Biochemist: The target is the bacterial glycogen accumulation regulator GarA: MNEYQSSEVETDESRACLVLEDGGRLELTGDEIVIGRMDPLEDIHPDIDLGALGGLEMGVSRRHAAIFLEDEKFSLEDLGSANGTIINRERVQAGDRVTLNEGDVIYLGRFKAVFQASHNDGGSL

The starting minibinder is: MLENMSRPARALYLLLQKYDPDMGERFLRRYEEEGGREGGERLVRLYLDYFPYMEEEYEEIKRQ

Co-folded model of the target and the binder:
């Protein structure tokens, strides 16, 4: 039985998501997705705001990382975060864009997420 | 400096310093620019609305 909200939502571009420790899912839509948490005194909003999910306490920067979709491949770049980004136990170096693969474990500071590149084809054959 | 802050503002400042010193410094600077009083209470509420996970720890610190 599939009762997950992300799979039942009629999303038009849900090509991938970040799976959180509590089982929640953050859909990755578009070709450039900035992940961070907002500073209430700033006008700049990340595309995915982890503030309501404990991101501040876990060391997520205002503009922490970006995920890119290019040629059907996902990659991640650290945007100069204060606490760094780790993928599968390897720190993402400044200026590097690292390919994301299914099941990769990402730490934004201490905020853990798992990358999943899944498509819901609706049972098409 | 902390002695001039209201209890709510001091509690938030200490909590922000624990998790993100840069944000703590930004809060403090804005708090001082706005003269501390009613502006500071608005700033505290703004932050707590954005970061609901802080509320229990904030109340604990405020009681001290």

Structural biologist: Every structure and outcome here is a computed prediction, with no laboratory measurement behind it.

Biochemist: The binder's Asp20, in a loop, forms a salt bridge with target Arg37. How would p.Asp20Lys change the interaction?

Structural biologist: It is predicted to weaken it greatly. No reliable binding pose emerges, probably because lysine turns an attraction to the arginine into repulsion. The parent sequence, our best so far, stays unchanged.

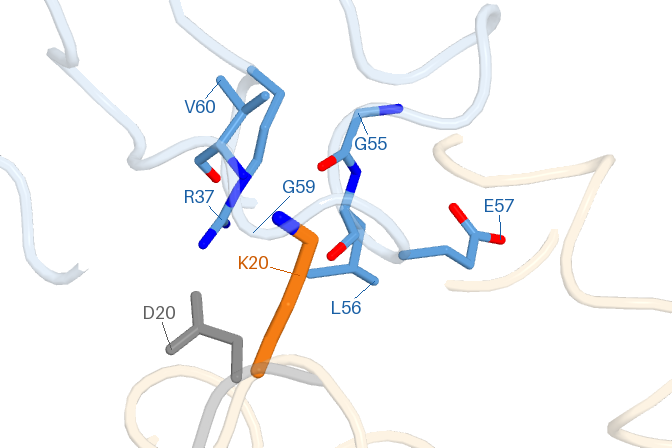
The p.Asp20Lys swap overlaid on the parent's pose, with the old side chain gray, the new one orange and target residues, including Arg37, blue. Here and below, any dashes link polar atoms that lie close in one sampled model; only those that persist from model to model count as bonds in the text.

Biochemist: Binder Met23, in helix 2, rests against target Arg37, Asp39 and Leu56. Does p.Met23Leu improve binding?

Structural biologist: No, predicted binding is worse, and the binder's placement becomes uncertain. Branched leucine may fit this version of the interface less easily than flexible methionine.

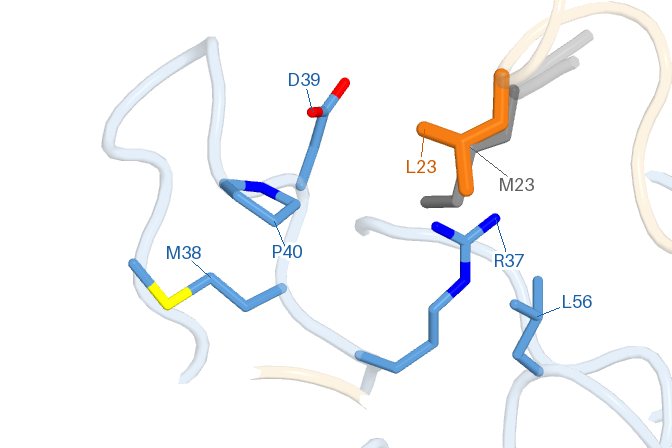
The p.Met23Leu swap with target Arg37, Asp39 and Leu56.

Biochemist: In the binder's helix 1, Leu16 has no consistent target contact. In helix 3, Leu46 touches target Pro40, while Tyr47 meets target Pro40 and Leu41 and hydrogen-bonds to Asp39. Gain, loss or no change from p.Leu16Gln, p.Leu46Phe and p.Tyr47Phe together?

Structural biologist: A predicted loss, with no dependable pose. Phenylalanine lacks tyrosine's hydrogen-bonding hydroxyl, and glutamine might disturb the binder's own packing, but no single swap can be blamed.

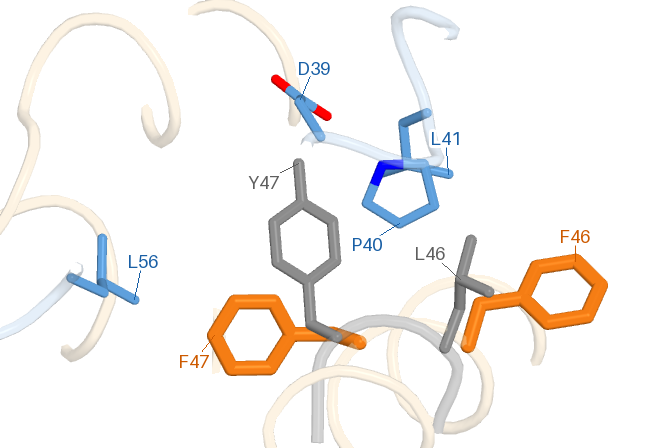
The p.Tyr47Phe and p.Leu46Phe swaps with target Asp39, Pro40 and Leu41.

Biochemist: A basic question: what does p.Asp20Glu do to affinity, given that it keeps the charge that pairs with target Arg37?

Structural biologist: It sharply reduces predicted affinity and leaves the pose unresolved. Charge alone seems insufficient: glutamate's extra methylene may put the carboxylate in the wrong place, or suit the loop less well.

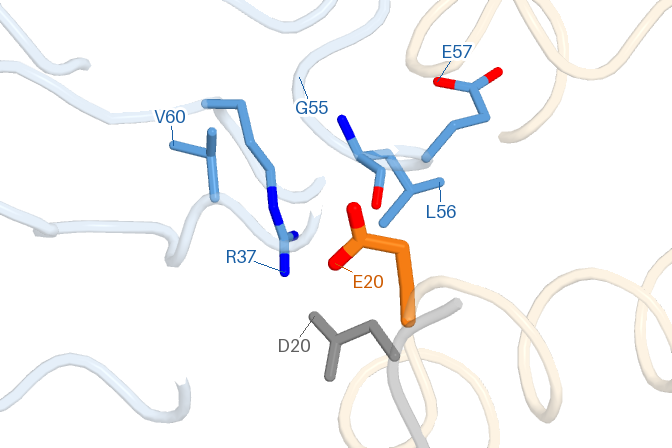
The p.Asp20Glu swap overlaid on the parent's pose, with target Arg37 and Leu56.

Biochemist: Binder Tyr53, in helix 4, lies against target Ala52, Leu53 and Gly54. How would p.Tyr53Thr change the interaction?

Structural biologist: It would strengthen it, by prediction, so this becomes the parent sequence. Threonine touches target Gly54 and hydrogen-bonds to its backbone and to Glu57, which binder Met54 now also packs against. The short side chain probably holds its hydroxyl where these polar partners can reach it.

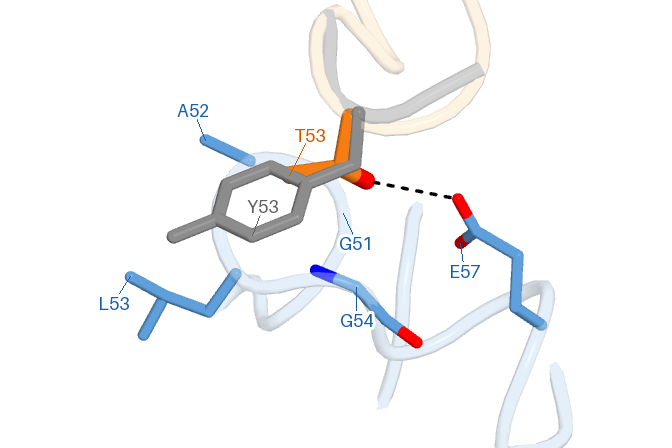
The p.Tyr53Thr swap with target Ala52, Leu53, Gly54 and Glu57.

Biochemist: Binder Leu46 sits against target Pro40. Does p.Leu46Glu improve binding?

Structural biologist: No, modelled binding is far worse, and no convincing complex forms. Proline's nonpolar ring offers a carboxylate no partner, and nearby acidic target residues may repel it.

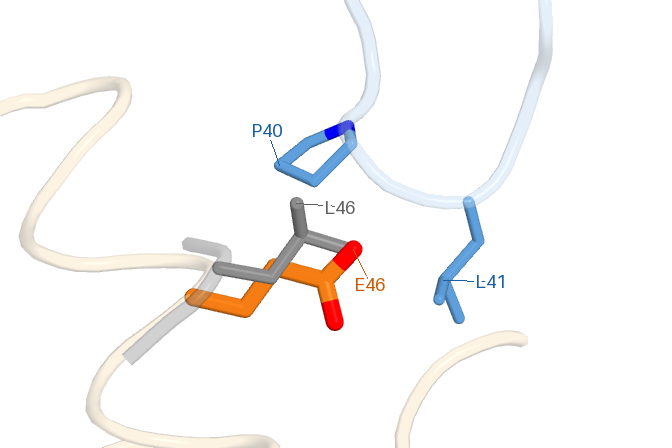
The p.Leu46Glu swap with target Pro40 and Leu41.

Biochemist: Binder Met23 now touches target Asp39 and Leu56. Gain, loss or no change from p.Met23Trp?

Structural biologist: A large computed loss. There is no trustworthy pose to inspect, but the rigid indole is probably too bulky for this space.

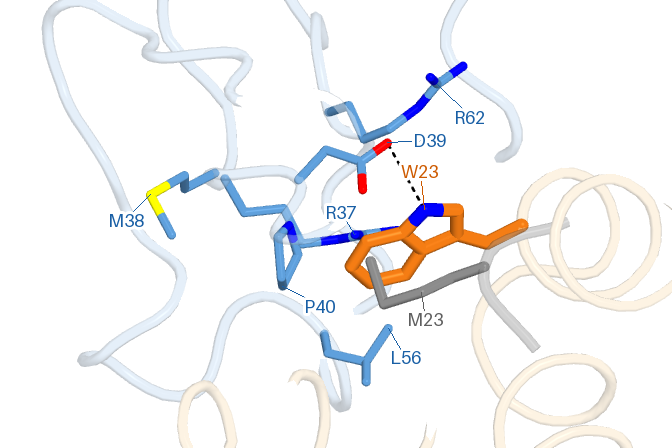
The p.Met23Trp swap with target Arg37, Asp39 and Leu56.

Biochemist: Binder Tyr50, in helix 3, covers target Met38 and Pro40. What does p.Tyr50Thr do to affinity?

Structural biologist: It raises predicted affinity and joins the parent sequence. Threonine keeps only the Pro40 contact. Elsewhere, binder Thr53 gains contact with target Leu53, while binder Tyr47 loses its hydrogen bond to target Asp39. The contacts don't clearly explain the gain, though a smaller residue may let the binder settle differently.

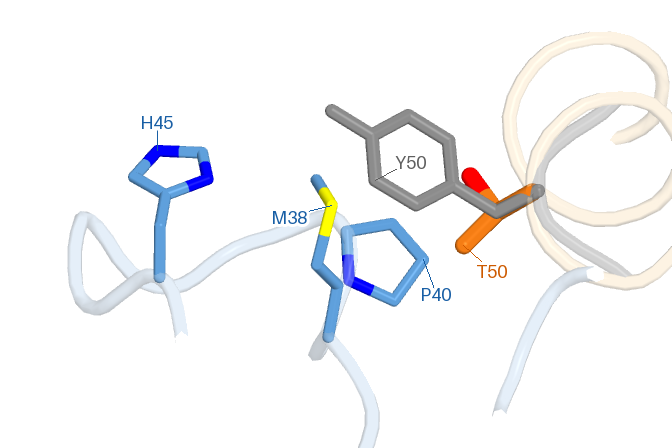
The p.Tyr50Thr swap with target Met38 and Pro40.

Biochemist: Binder Phe51, in the loop before helix 4, nestles among target Arg37, Pro40, Gly51 and Leu56. How would p.Phe51Leu change the interaction?

Structural biologist: It is expected to weaken it severely, and the binder has no clear placement. Leucine is still hydrophobic, but probably cannot span those residues as a flat ring does.

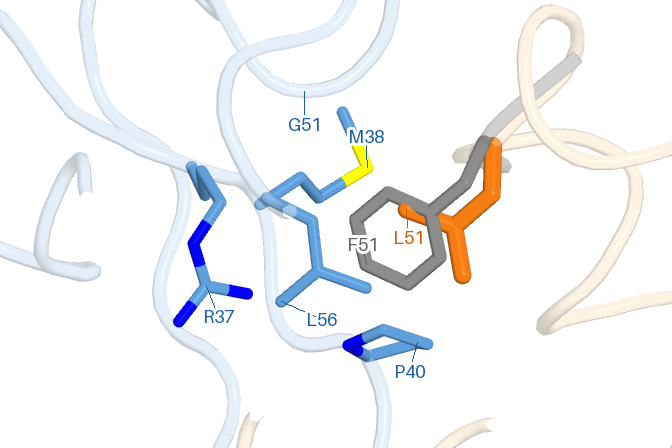
The p.Phe51Leu swap with target Arg37, Pro40, Gly51 and Leu56.

Biochemist: Binder Met54, in helix 4, touches target Leu56 and makes a backbone hydrogen bond to Glu57. Does p.Met54Leu improve binding?

Structural biologist: Yes, in the prediction, and it is carried forward. Leucine packs against target Glu57 in place of those contacts, and binder Met23 loses touch with target Asp39. Leucine may suit the helix, but the contacts alone don't account for the improvement.

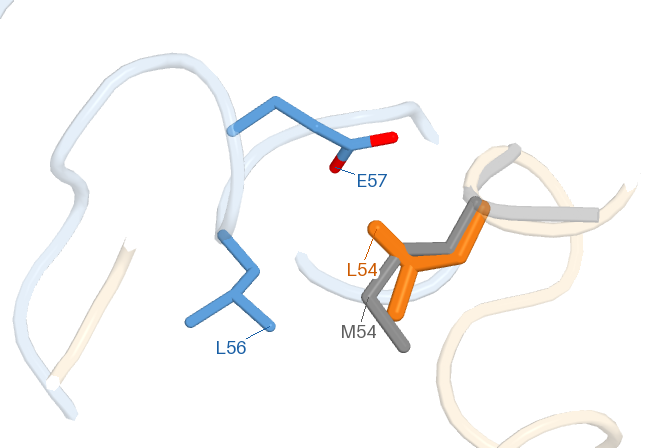
The p.Met54Leu swap with target Leu56 and Glu57.

Biochemist: Binder Leu46 and Thr50 both meet target Pro40, and binder Pro52, in helix 4, meets target Ala52. Gain, loss or no change from p.Leu46Phe, p.Thr50Gln and p.Pro52Met?

Structural biologist: A large predicted loss, without a credible pose. Bigger side chains may crowd the interface, or losing proline may loosen the start of helix 4. This round cannot separate those effects.

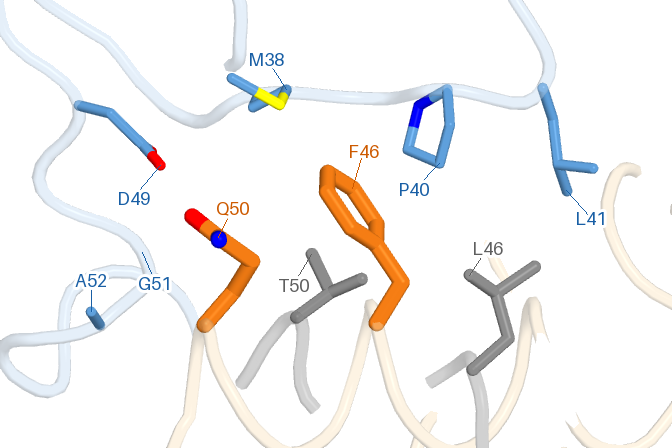
The p.Thr50Gln and p.Leu46Phe swaps with target Met38, Pro40 and Leu41.

Biochemist: Binder Met23 now contacts just target Leu56. What does p.Met23Leu do to affinity in this parent sequence?

Structural biologist: It leaves predicted affinity about the same, so methionine stays. Leucine touches target Asp39 and Leu56, while binder Thr53 loses contact with target Leu53. The same swap hurt earlier, which suggests that the intervening changes help accommodate it.

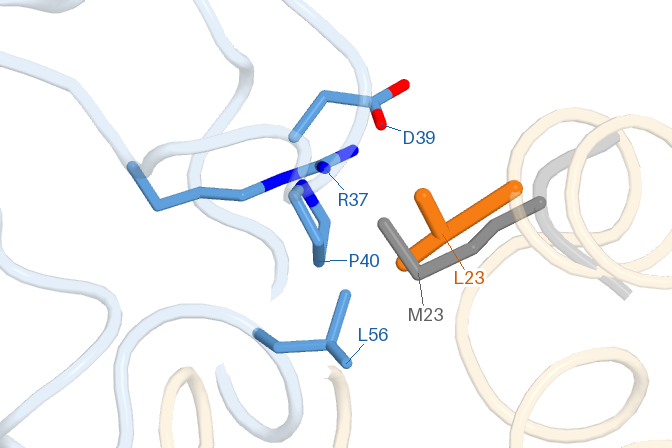
The p.Met23Leu swap with target Asp39 and Leu56.

Biochemist: Binder Thr50 rests on target Pro40. How would p.Thr50Asp change the interaction?

Structural biologist: It would greatly weaken the modelled interaction. Aspartate still touches Pro40, so lost contact isn't the explanation. More likely, it is costly to hold a negative charge against a nonpolar ring in an acidic target loop.

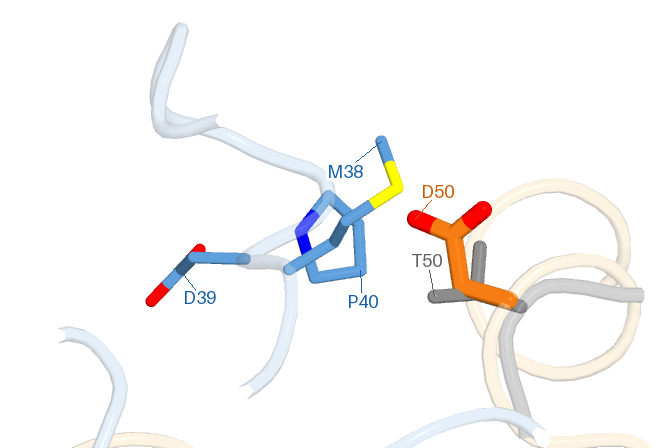
The p.Thr50Asp swap with target Met38, Asp39 and Pro40.

Biochemist: Binder Phe51 still contacts target Arg37, Pro40, Gly51 and Leu56. Does p.Phe51Trp improve binding?

Structural biologist: No, it makes predicted binding far worse, with no well-defined pose. Since both smaller leucine and larger tryptophan fare badly, this site appears to select for phenylalanine's size and shape.

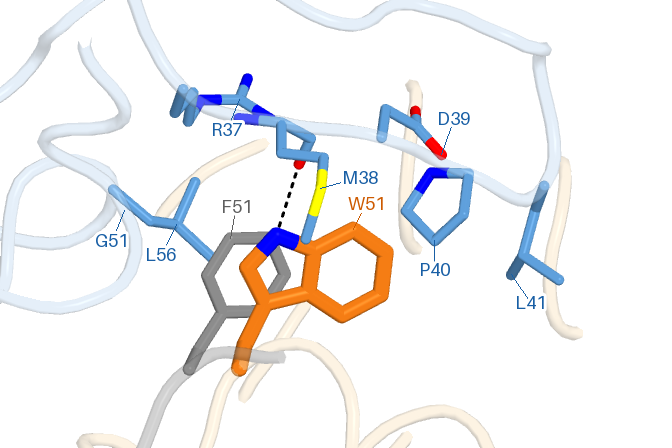
The p.Phe51Trp swap with target Arg37, Pro40, Gly51 and Leu56.

Biochemist: Binder Met23 touches target Leu56, binder Gly39 in helix 3 has no lasting target contact, and binder Tyr47 lies on target Pro40 and Leu41. Gain, loss or no change from p.Met23Leu, p.Gly39Ala and p.Tyr47Phe?

Structural biologist: A predicted gain, and all three enter the parent sequence. Their own contacts are unchanged. Target Leu56 gains binder Asp20 as a neighbor and loses binder Tyr19, while binder Thr50 reaches target Met38. Alanine may steady the helix, and the tyrosine's hydrogen bond was already gone, but the credit cannot be divided.

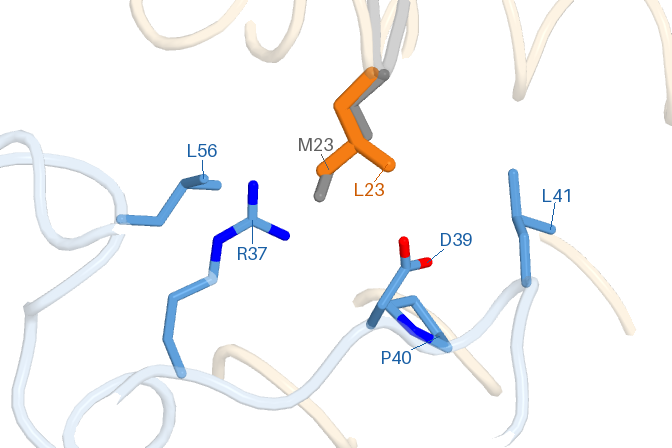
The p.Met23Leu swap with target Arg37, Asp39 and Leu56.

Biochemist: Binder Leu46 meets target Pro40, and binder Phe47 meets Pro40 and Leu41. Binder Thr53 touches target Leu53 and Gly54, hydrogen-bonding to the Gly54 backbone and Glu57. What do p.Leu46Phe, p.Phe47Tyr and p.Thr53Asn do to affinity?

Structural biologist: They reduce computed affinity steeply. Both rings keep their positions' contacts, but asparagine only touches Gly54, without either hydrogen bond. Binder Tyr19 replaces Asp20 against target Leu56, binder Thr50 leaves target Met38, and binder Leu54 gains a backbone hydrogen bond to target Glu57. Losing threonine's bonds is a plausible cause, though it isn't tested alone.

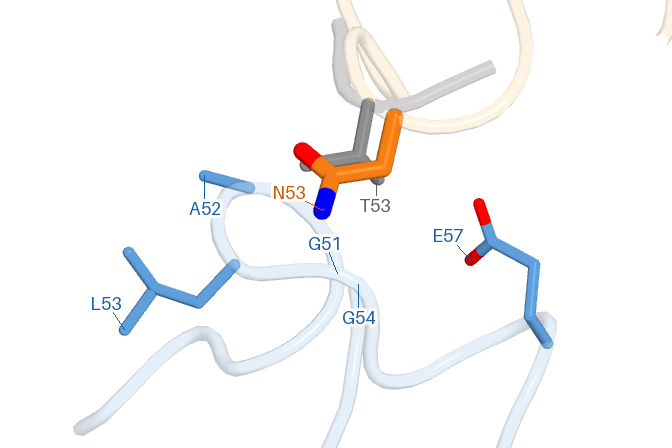
The p.Thr53Asn swap with target Leu53, Gly54 and Glu57.

Biochemist: Binder Asp20 pairs with target Arg37 and touches Leu56. Binder Arg26, in helix 2, forms salt bridges with target Asp39 and Glu42, touches Leu41 and lies near the like-charged Arg62. Binder Leu46 contacts target Pro40. How would p.Asp20Ser, p.Arg26Trp and p.Leu46Ile change the interaction?

Structural biologist: They are predicted to weaken it drastically, leaving no reliable pose. Removing the salt bridges from both positions is a likely reason, although each swap's share is unknown.

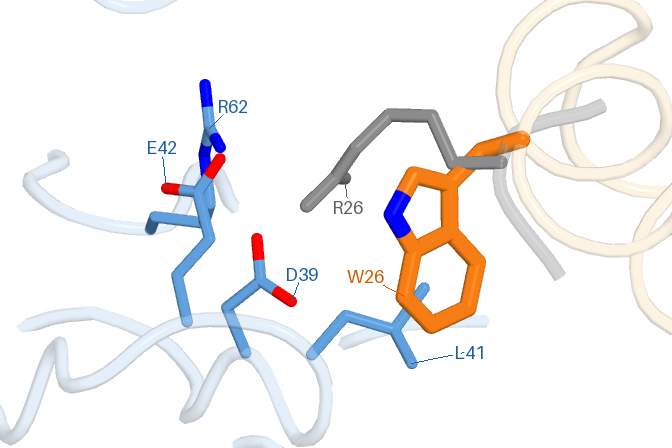
The p.Arg26Trp swap overlaid on the parent's pose, with target Asp39, Leu41, Glu42 and Arg62.

Biochemist: Binder Arg30, in helix 2, leans on target Leu41. Does p.Arg30Phe improve binding?

Structural biologist: No, predicted binding is worse. Phenylalanine also touches Leu41, so the contacts don't show why. Arginine may be better because it combines a nonpolar stem with a positive charge near the target's acidic loop.

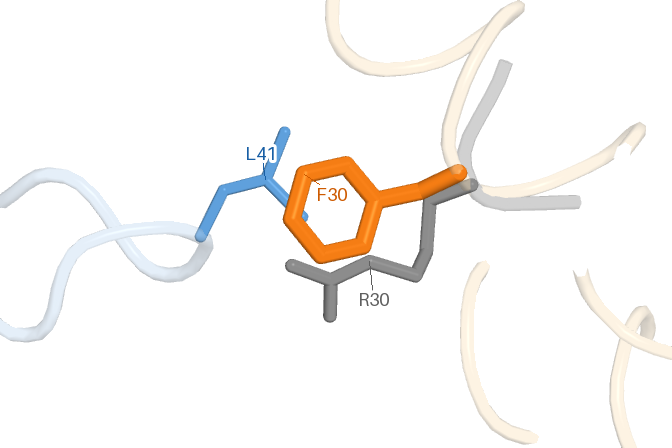
The p.Arg30Phe swap with target Leu41.

Biochemist: Binder Thr50 now meets target Met38 and Pro40. Gain, loss or no change from p.Thr50Tyr?

Structural biologist: A predicted loss, so threonine stays. Tyrosine reaches the same residues, but this agrees with the earlier round in the opposite direction: a compact, uncharged side chain seems to fit better.

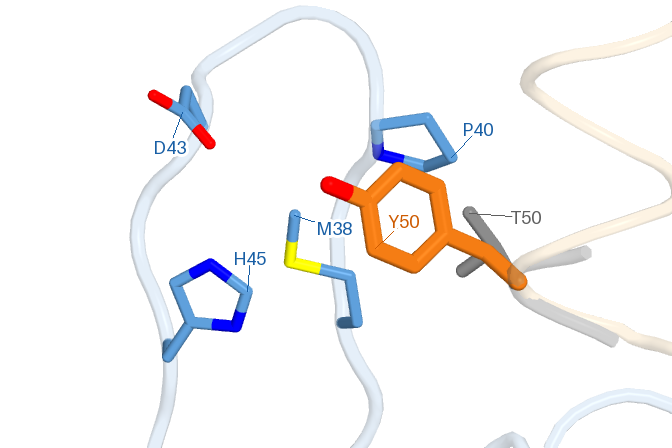
The p.Thr50Tyr swap with target Met38 and Pro40.

Biochemist: Which design comes out best overall?

Structural biologist: The one carrying p.Met23Leu, p.Gly39Ala, p.Tyr47Phe, p.Tyr50Thr, p.Tyr53Thr and p.Met54Leu. It is predicted to bind far better than the start, with a confidently modelled interface: MLENMSRPARALYLLLQKYDPDLGERFLRRYEEEGGREAGERLVRLFLDTFPTLEEEYEEIKRQ

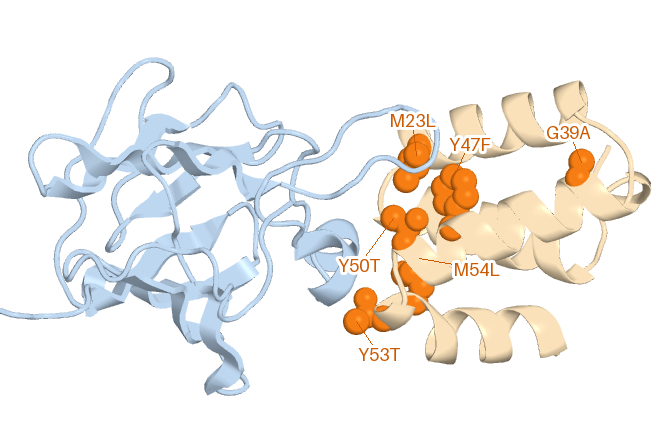
The whole final complex, with the target pale blue, the binder pale orange and side chains that differ from the start as orange spheres.

Biochemist: So what does GarA want from a binder?

Structural biologist: The predictions favor phenylalanine at binder position 51, fitted among target Arg37, Pro40, Gly51 and Leu56, and aspartate at binder position 20, paired with target Arg37. Around target Pro40, they favor uncharged packing from binder Leu46, Phe47 and a compact Thr50. Binder Arg26 supplies positive charge to target Asp39 and Glu42, though it is never changed alone, and binder Arg30 is preferred to phenylalanine beside target Leu41. In helix 4, they favor binder Thr53, whose short side chain hydrogen-bonds to target Gly54 and Glu57, with leucine next to it.

On the binder, the predictions argue against acids at 46 or 50, bulky aromatics at 23, 50 or 53, and a reversed charge at 20. Even conservative swaps at 20 and 51 are costly, while leucine at 23 depends on the rest of the sequence.